# Editing a helical minibinder against an archaeal dephospho-CoA kinase

The site on this archaeal GTP-dependent dephospho-CoA kinase posed a problem of mixed chemistry. Its helices presented leucine and isoleucine among glutamates, arginines and a lysine, so a binder had to cover nonpolar surface while accommodating charges of both signs. All structures and outcomes below were computed, by predicting each complex and assessing its interface, and none was measured.

Target sequence: MRSGSLKWPPDRGIVFPEHVKKLLREPAGQLISGKPEEVAIRVKRLIEEEKPKLLILVGDYTSLKLKEAGVEADVYVIDGKIERRPCRTLELDEFKVVRVVNEPGTLNPEAASKIDKLLREARARGVVVLVQGEEDLLTLACILSAPEGSMIVYGQPGRGSVIVRVSREVKERAAEILRLAWEE

Starting binder, 91 residues: GERLRIAAEFEEMVARSDLDDPDDYAPEILFILANIRRVAEERGSPELARIFERAVKLALRILRALSAGDRAGARRVLDELRRVFDEFLRA

Predicted starting complex, target first:
């Protein structure tokens, strides 16, 4: 069963070897570089202009900075592992919380399934997906599950924020990365 | 038709690529895989599905060679992958 039918969401966990994970170092969309506060302002403006079908923020830092800039997302994907800051980043009391496990270096099938259900349903509003483990590969799940016309924003350490405009082409690229991990 | 459009896009992408930069292999690999799989699925073609599976194996060999620092090996396997893509374009 190790190589046969791959479907989305998958039935089994998918391990991403480092040589496949390197494909994710390429921004999946538009990289916005600059000082953190300038990046947040630019990203906020693009969100307001484009009015995406769904807005999904991945990563604790990205979610915090855009929330502080006044951006309200439909879905936040965070691990809650957090910087030692004097103030809270996201007040989880304000949100519906969906808890998932995603082991480092993997795409957990239950996490993928929950994200898929969440993003395909028109009622995803103000939801935090709280990840025990690592959330970075769940960006791939968000791309594969979000309807076309959605926007995903994630951080790329040392570079800035990436804006992914979900399209058929973006989903196809994500699917091939998933296939390569599956076939290893 | 579609194969001609795909071939033209591929030639543009190859013209922009720098084969001395390992990061430039990723867009080519993903373009090849995505187009073969999409057409194979649209047509329900077992022949194209077999071509796709060969392309996946070659893609993984390229990625492993790059990770190991074997640029010459990665280049040789990329040439094989390009030949598989030519086979797809003619199928």
């Amino acid at each position: 069963m190790r190589s046969g039918s791959l479907k989305w969401p998958p039935d089994r966990g998918i391990v991403f070897p480092e040589h496949v994970k390197k494909l994710l170092r390429e921004p999946a969309g538009q990289l916005i570089s600059g000082k953190p506060e300038e990046v947040a302002i630019r990203v906020k403006r693009l969100i307001e202009e484009e009015k995406p079908k769904l807005l999904i923020l991945v990563g604790d830092y990205t979610s915090l900075k855009l929330k502080e800039a006044g951006v309200e997302a439909d879905v936040y994907v965070i691990d809650g592992k957090i910087e030692r800051r004097p103030c809270r980043t996201l007040e989880l009391d304000e949100f519906k919380v969906v808890r998932v496990v995603n082991e480092p270096g993997t795409l957990n099938p239950e996490a993928a399934s929950k994200i898929d259900k969440l993003l395909r349903e028109a009622r995803a509003r103000g939801v935090v997906v709280l990840v025990q483990g690592e959330e970075d590969l769940l960006t791939l799940a968000c791309i594969l599950s979000a309807p076309e016309g959605s926007m995903i924003v994630y951080g790329q350490p040392g570079r800035g924020s990436v804006i992914v405009r979900v399209s058929r082409e973006v989903k196809e690229r994500a699917a091939e990365i998933l296939r390569l991990a599956w076939e290893e | 038709g579609e194969r001609l459009r795909i071939a033209a896009e591929f030639e543009e992408m190859v013209a922009r690529s720098d084969l001395d930069d390992p990061d430039d292999y990723a867009p080519e690999i993903l373009f090849i895989l995505a187009n073969i799989r999409r057409v194979a699925e649209e047509r329900g073609s077992p022949e194209l599905a077999r071509i796709f599976e060969r392309a996946v194996k070659l893609a993984l060999r390229i990625l492993r060679a790059l990770s190991a620092g074997d640029r010459a090996g990665a280049r040789r396997v990329l040439d094989e992958l390009r030949r598989v893509f030519d086979e797809f374009l003619r199928a």

The binder met the target through its second and third helices. Each mutant was made from, and compared with, the template, meaning the best design up to that point. Residues belong to the binder unless identified as the target's.

## L30Y+L33M

Both leucines sat on helix 2, L30 against target R173, E176 and I177, and L33 against target E176 and L180. With tyrosine and methionine in their places, the mutant was predicted to bind much more weakly. It could not be placed reliably on the target. The bulky ring may have crowded the site, although the two edits could not be judged separately.

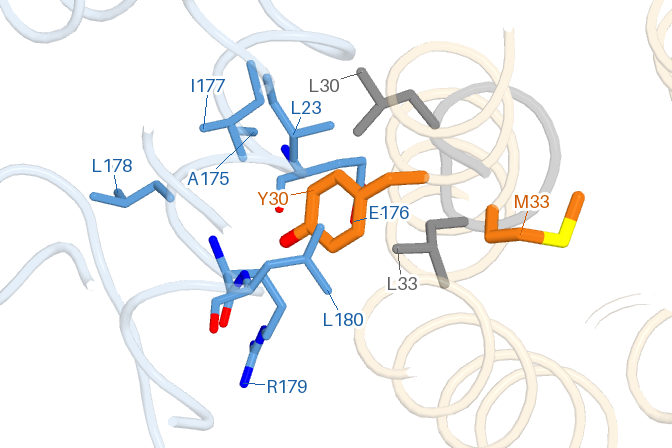
L30Y+L33M near target E176, I177 and L180, with old side chains in gray, new ones in orange and target residues in blue. These views use one predicted model apiece and draw its polar contacts as dashes; some don't hold up in repeat predictions, and the text doesn't count them.

## L33K+R37I

Lysine replaced L33, which lay against target E176 and L180, and isoleucine replaced R37, a salt-bridge partner of target E176. The modelled interaction got far weaker, and no dependable binding arrangement emerged. Either putting a charge beside a target leucine or removing the ion pair could have been responsible.

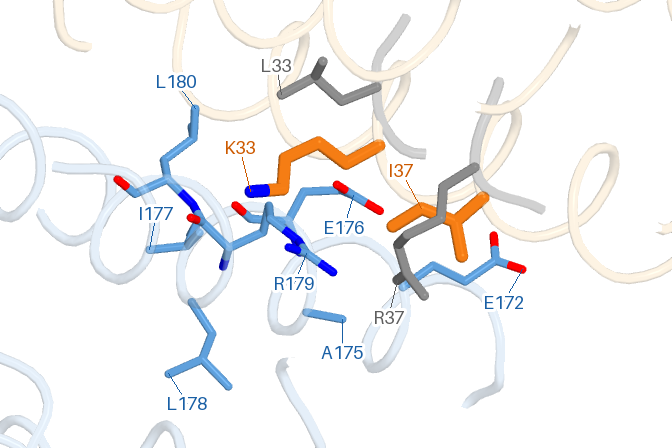
L33K+R37I with target E172, E176 and L180.

## L63N

On helix 3, L63 rested against target H19 and L23 before it was changed to asparagine. This mutant was a much poorer predicted binder, with an uncertain position on the target. Asparagine is close to leucine in size, but its polar amide was probably a poor substitute in a nonpolar contact.

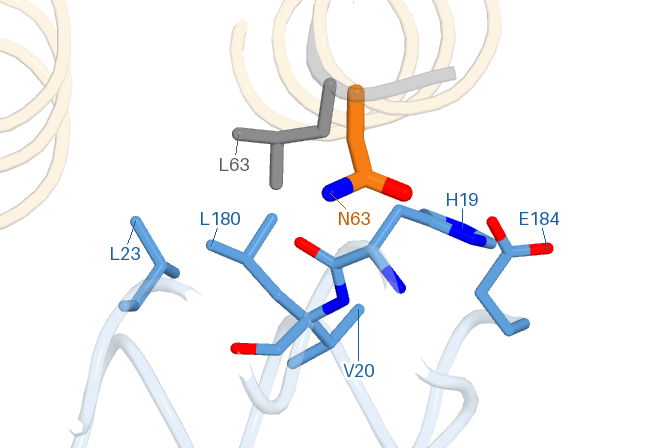
L63N with target H19, V20 and L23.

## R38N

R38 on helix 2 formed a salt bridge with target E172 while lying near the like charge of target R168. Exchanging it for asparagine was predicted to be strongly deleterious. The model gave no trustworthy complex. Reaching the glutamate apparently mattered more than relieving any repulsion between the arginines.

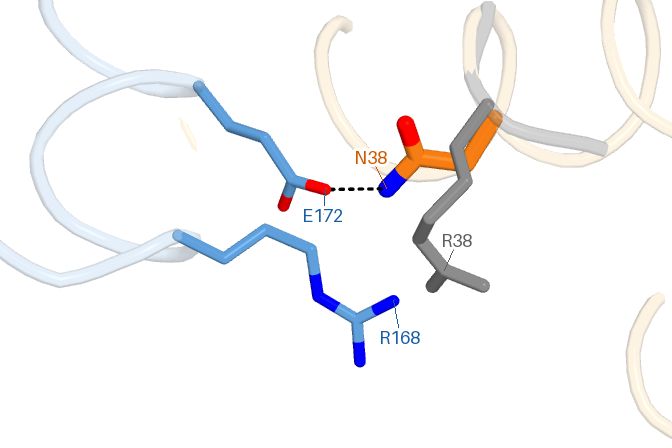
R38N with target R168 and E172.

## A26G+S67D

A26 on helix 2, which only grazed target L23, became glycine. S67 on helix 3, in marginal contact with target H19 and K22, became aspartate. The mutant was predicted to bind more tightly and became the template.

G26 still just brushed target L23, whereas D67 settled against target H19 and formed a salt bridge with target K22. The new charge pair was the likelier source of the gain, though neither edit was tested alone.

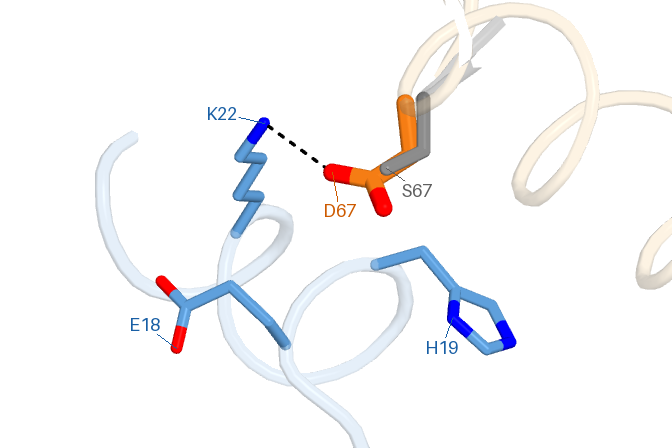
S67D with target E18, H19 and K22.

## A59T

A59 on helix 3 scarcely reached target L180. With threonine there, the design was expected to be a weaker binder, and the edit was dropped. T59 did press against target L180, while A34 gained contact with target E176 and V56 with target R179. These added contacts did not explain the loss. One possibility was that threonine, polar and branched next to the backbone, suited the helix less well than alanine.

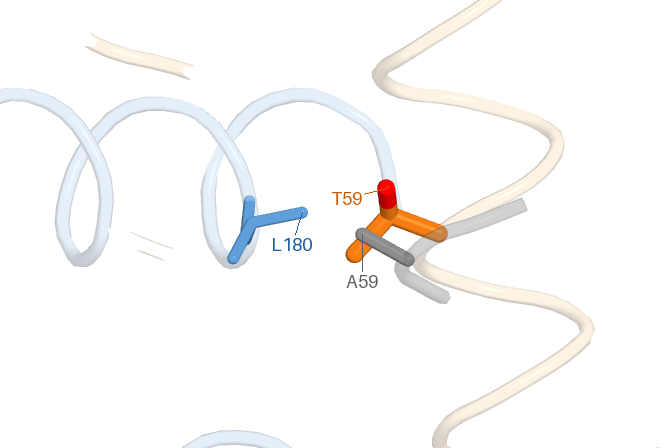
A59T with target L180.

## L66G

L66, on helix 3, had no persistent contact with the target. Reducing it to glycine was predicted to be beneficial, and the edit joined A26G+S67D in the template. G66 made no lasting contact either, but over on helix 2, R37 gained a hydrogen bond to the backbone of target A175. A small adjustment of the helices might have linked these changes, though the contacts did not show how.

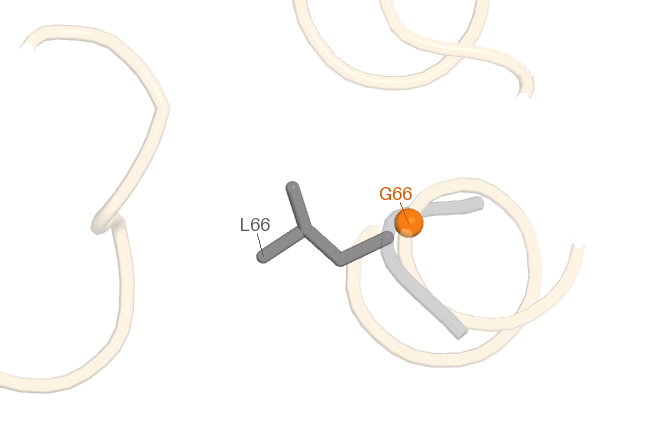
L66G, with no target residue near enough to draw.

## L30I

L30, lying against target R173, E176 and I177, was swapped for its isomer isoleucine. Predicted binding became much weaker, and the binder had no well-defined placement. Since size and hydrophobicity were essentially preserved, the position seemed to depend on leucine's shape, which would also fit the earlier mutant containing tyrosine.

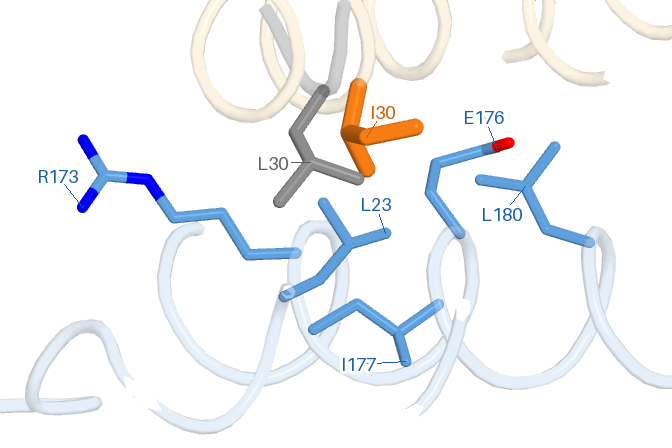
L30I with target R173, E176 and I177.

## L60D+L63V

On helix 3, aspartate replaced L60, which touched target L180, E183 and E184, and valine replaced L63, which touched target H19 and L23. The result was a far poorer predicted binder whose contacts could not be assigned with confidence. D60 may have been repelled by the target glutamates, and valine may have failed, like asparagine, to reproduce the packing of L63. Either could have sufficed.

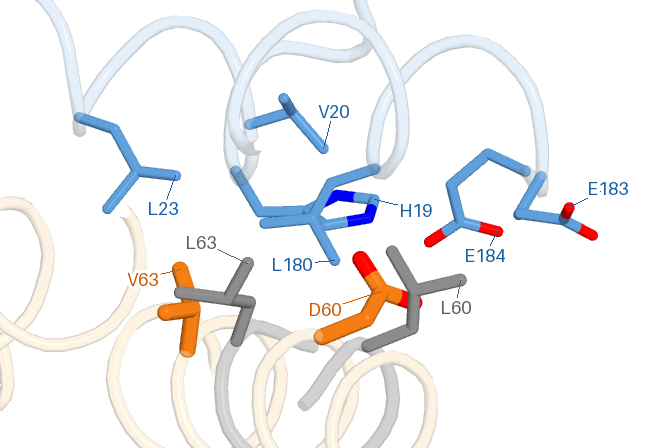
L60D+L63V with target H19, L23, L180, E183 and E184.

## V56R+D67P

V56, which lay against target R179 and E183, became arginine, and D67, the partner of target H19 and K22, became proline. Together these helix 3 edits were predicted to be highly deleterious, leaving the geometry of the complex unresolved. Proline cannot form the salt bridge and tends to disrupt helices, while the long arginine could have crowded or repelled target R179. Their shares of the loss were unknown.

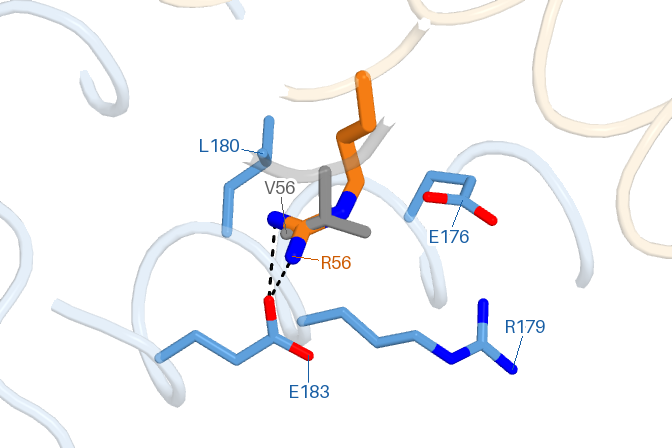
V56R with target E176, R179, L180 and E183.

## F52Y

F52 on helix 3 leaned on target E176 and R179, and the edit to tyrosine added a hydroxyl to its ring. The modelled interaction got stronger, so F52Y was carried forward in the template.

Y52 stayed against target E176 and now hydrogen-bonded to it. The ring no longer lay on target R179, but neighbouring E53 gained a salt bridge to that arginine. Tyrosine probably helped by offering the glutamate a hydrogen-bond donor while keeping an aromatic surface.

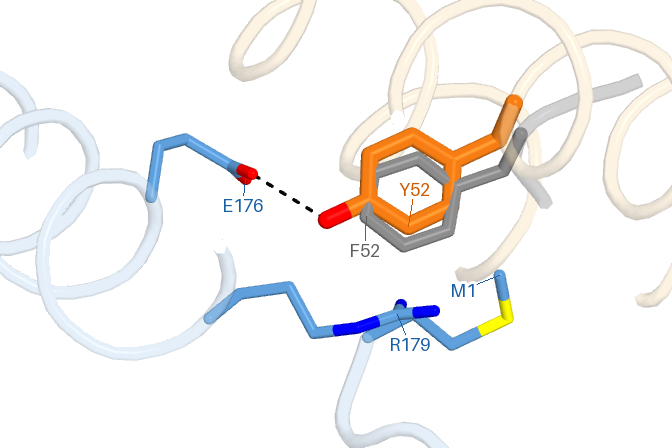
F52Y with target M1, E176 and R179.

## L33H

Histidine was placed at L33, where leucine contacted target E176 and L180. This mutant was expected to be a much weaker binder, and no reliable docked structure was obtained. A flat, polar ring presumably matched the target leucine poorly. As a single edit, it showed a sensitivity at this position that the paired methionine and lysine edits had only suggested.

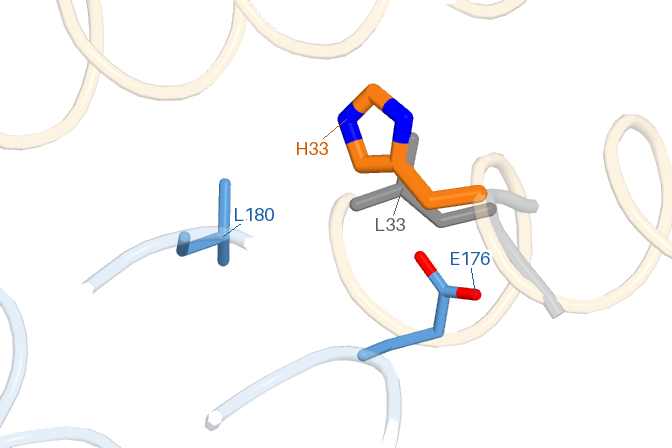
L33H with target E176 and L180.

## E53D

E53, salt-bridged to target R179 and close to the like charge of target E183, was shortened to aspartate. The mutant was predicted to bind far more weakly, with no convincing orientation on the target. The charge was unchanged, so lost reach toward the arginine or aspartate's lower helix propensity were plausible causes.

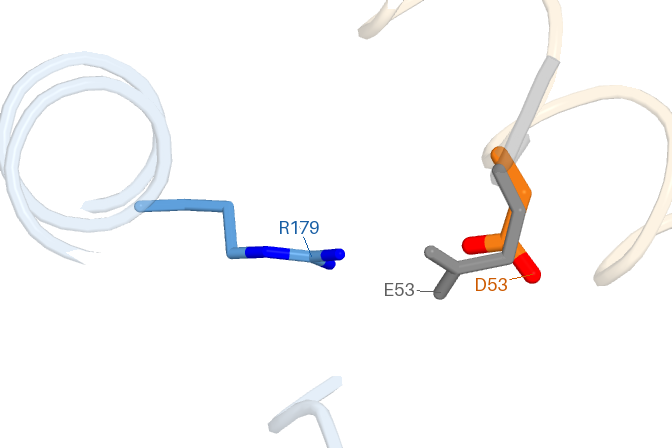
E53D with target R179.

## R38Q

In this template, R38 paired with target E172 and lay against target R168 despite their shared positive charge. Glutamine in its place made the modelled interaction much weaker. The binder adopted a different pose, in which Q38 had no consistent target partner. As with asparagine, a neutral amide seemed unable to stand in for the salt bridge.

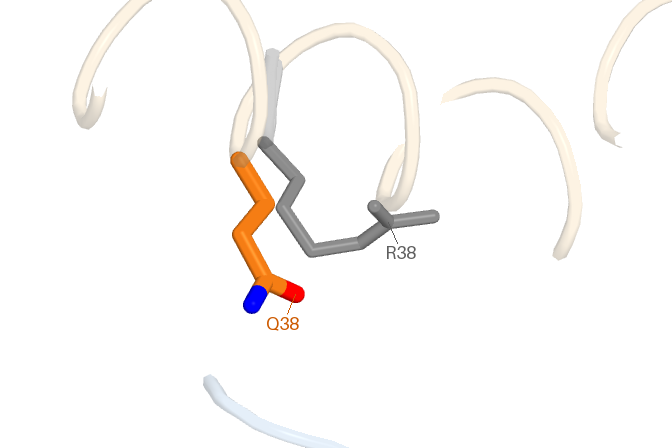
R38Q, with no target residue within drawing range.

## E41I

E41 on helix 2 made no sustained contact with the target. Its replacement by isoleucine was predicted to be neutral, and the template was kept. I41 also lacked a regular partner, although Y52 picked up contact with target R179. The position probably lay too far toward the periphery for this change of chemistry to matter.

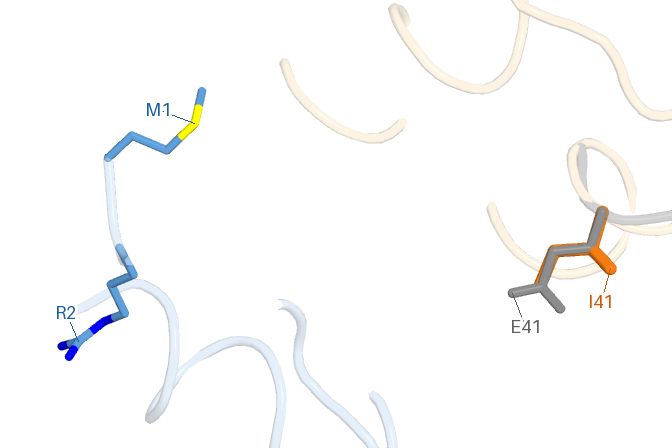
E41I with target M1 and R2.

## R43E

R43, also on helix 2 and without a stable target contact, had its charge reversed by glutamate. The mutant was a much poorer predicted binder and could not be positioned with confidence. Interface contacts offered no explanation. The edit may have disturbed the binder's own fold, or made it too negative for a glutamate-rich site.

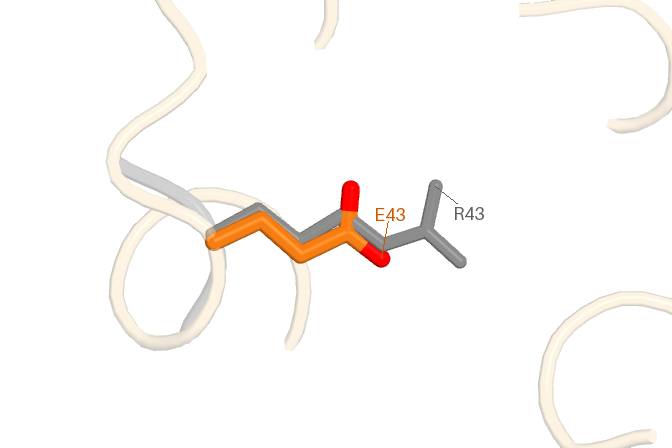
R43E, with no target residue close enough to show.

## L4E+L60A

L4 on helix 1, which did not consistently touch the target, became glutamate. L60, against target L180, E183 and E184, became alanine. Predicted binding was about the same, and neither edit was retained. E4 found no target partner, and A60 only skimmed the residues that leucine had covered. Unless the edits offset each other, bulk at position 60 was dispensable. That pointed to the added charge or the valine as the trouble in L60D+L63V.

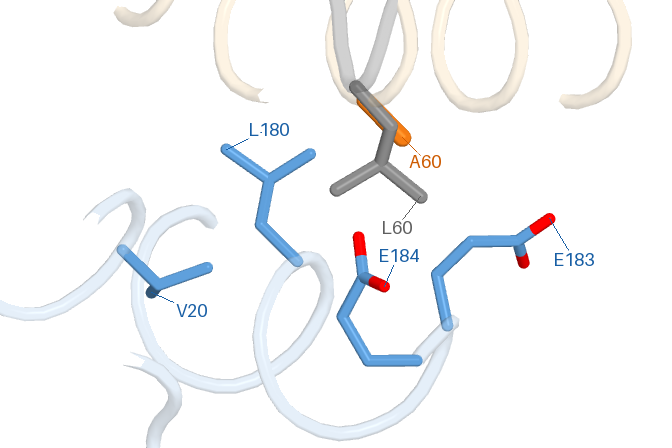
L60A with target V20, L180, E183 and E184.

## A26G+F52Y+L66G+S67D

The best design overall carried these four edits and was predicted to bind far more tightly than the start, with a confidently modelled interface.

Final binder: GERLRIAAEFEEMVARSDLDDPDDYGPEILFILANIRRVAEERGSPELARIYERAVKLALRILRAGDAGDRAGARRVLDELRRVFDEFLRA

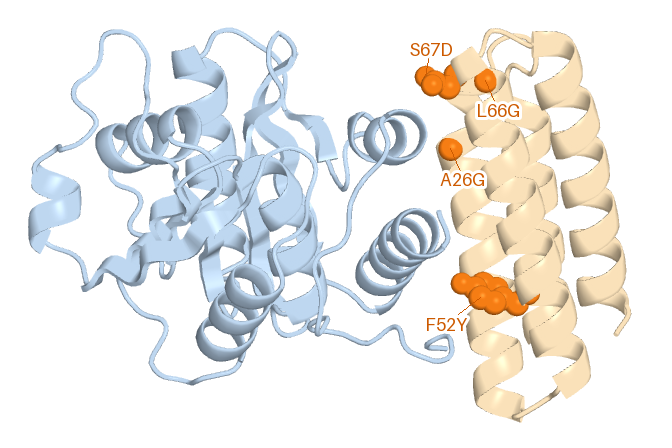
The whole final complex, with the target in pale blue, the binder in pale orange and side chains that differ from the start as orange spheres.

On helix 2, the predictions favored leucines at positions 30 and 33, covering the target surface around E176, I177 and L180. Beside them, they favored arginine at 38 to pair with target E172. R37 engaged target E176 and the backbone of target A175, although it was never edited alone.

On helix 3, they favored tyrosine at 52 to hydrogen-bond with target E176, glutamate at 53 to reach target R179, and leucine at 63 against target H19 and L23. Aspartate at 67, facing target K22, was favored in combination with G26, and glycine at 66 seemed to help indirectly. V56 against target R179 and E183, and R64 paired with target E184, rounded out the interface without being tested singly. Position 60 appeared to tolerate a smaller nonpolar side chain.

The predictions argued against polar replacements for L33 or L63, neutral amides at 38, threonine at 59 and charge reversal at 43. Even the conservative L30I and E53D caused large losses in predicted binding, suggesting that side-chain shape and length mattered at this site along with hydrophobicity and charge.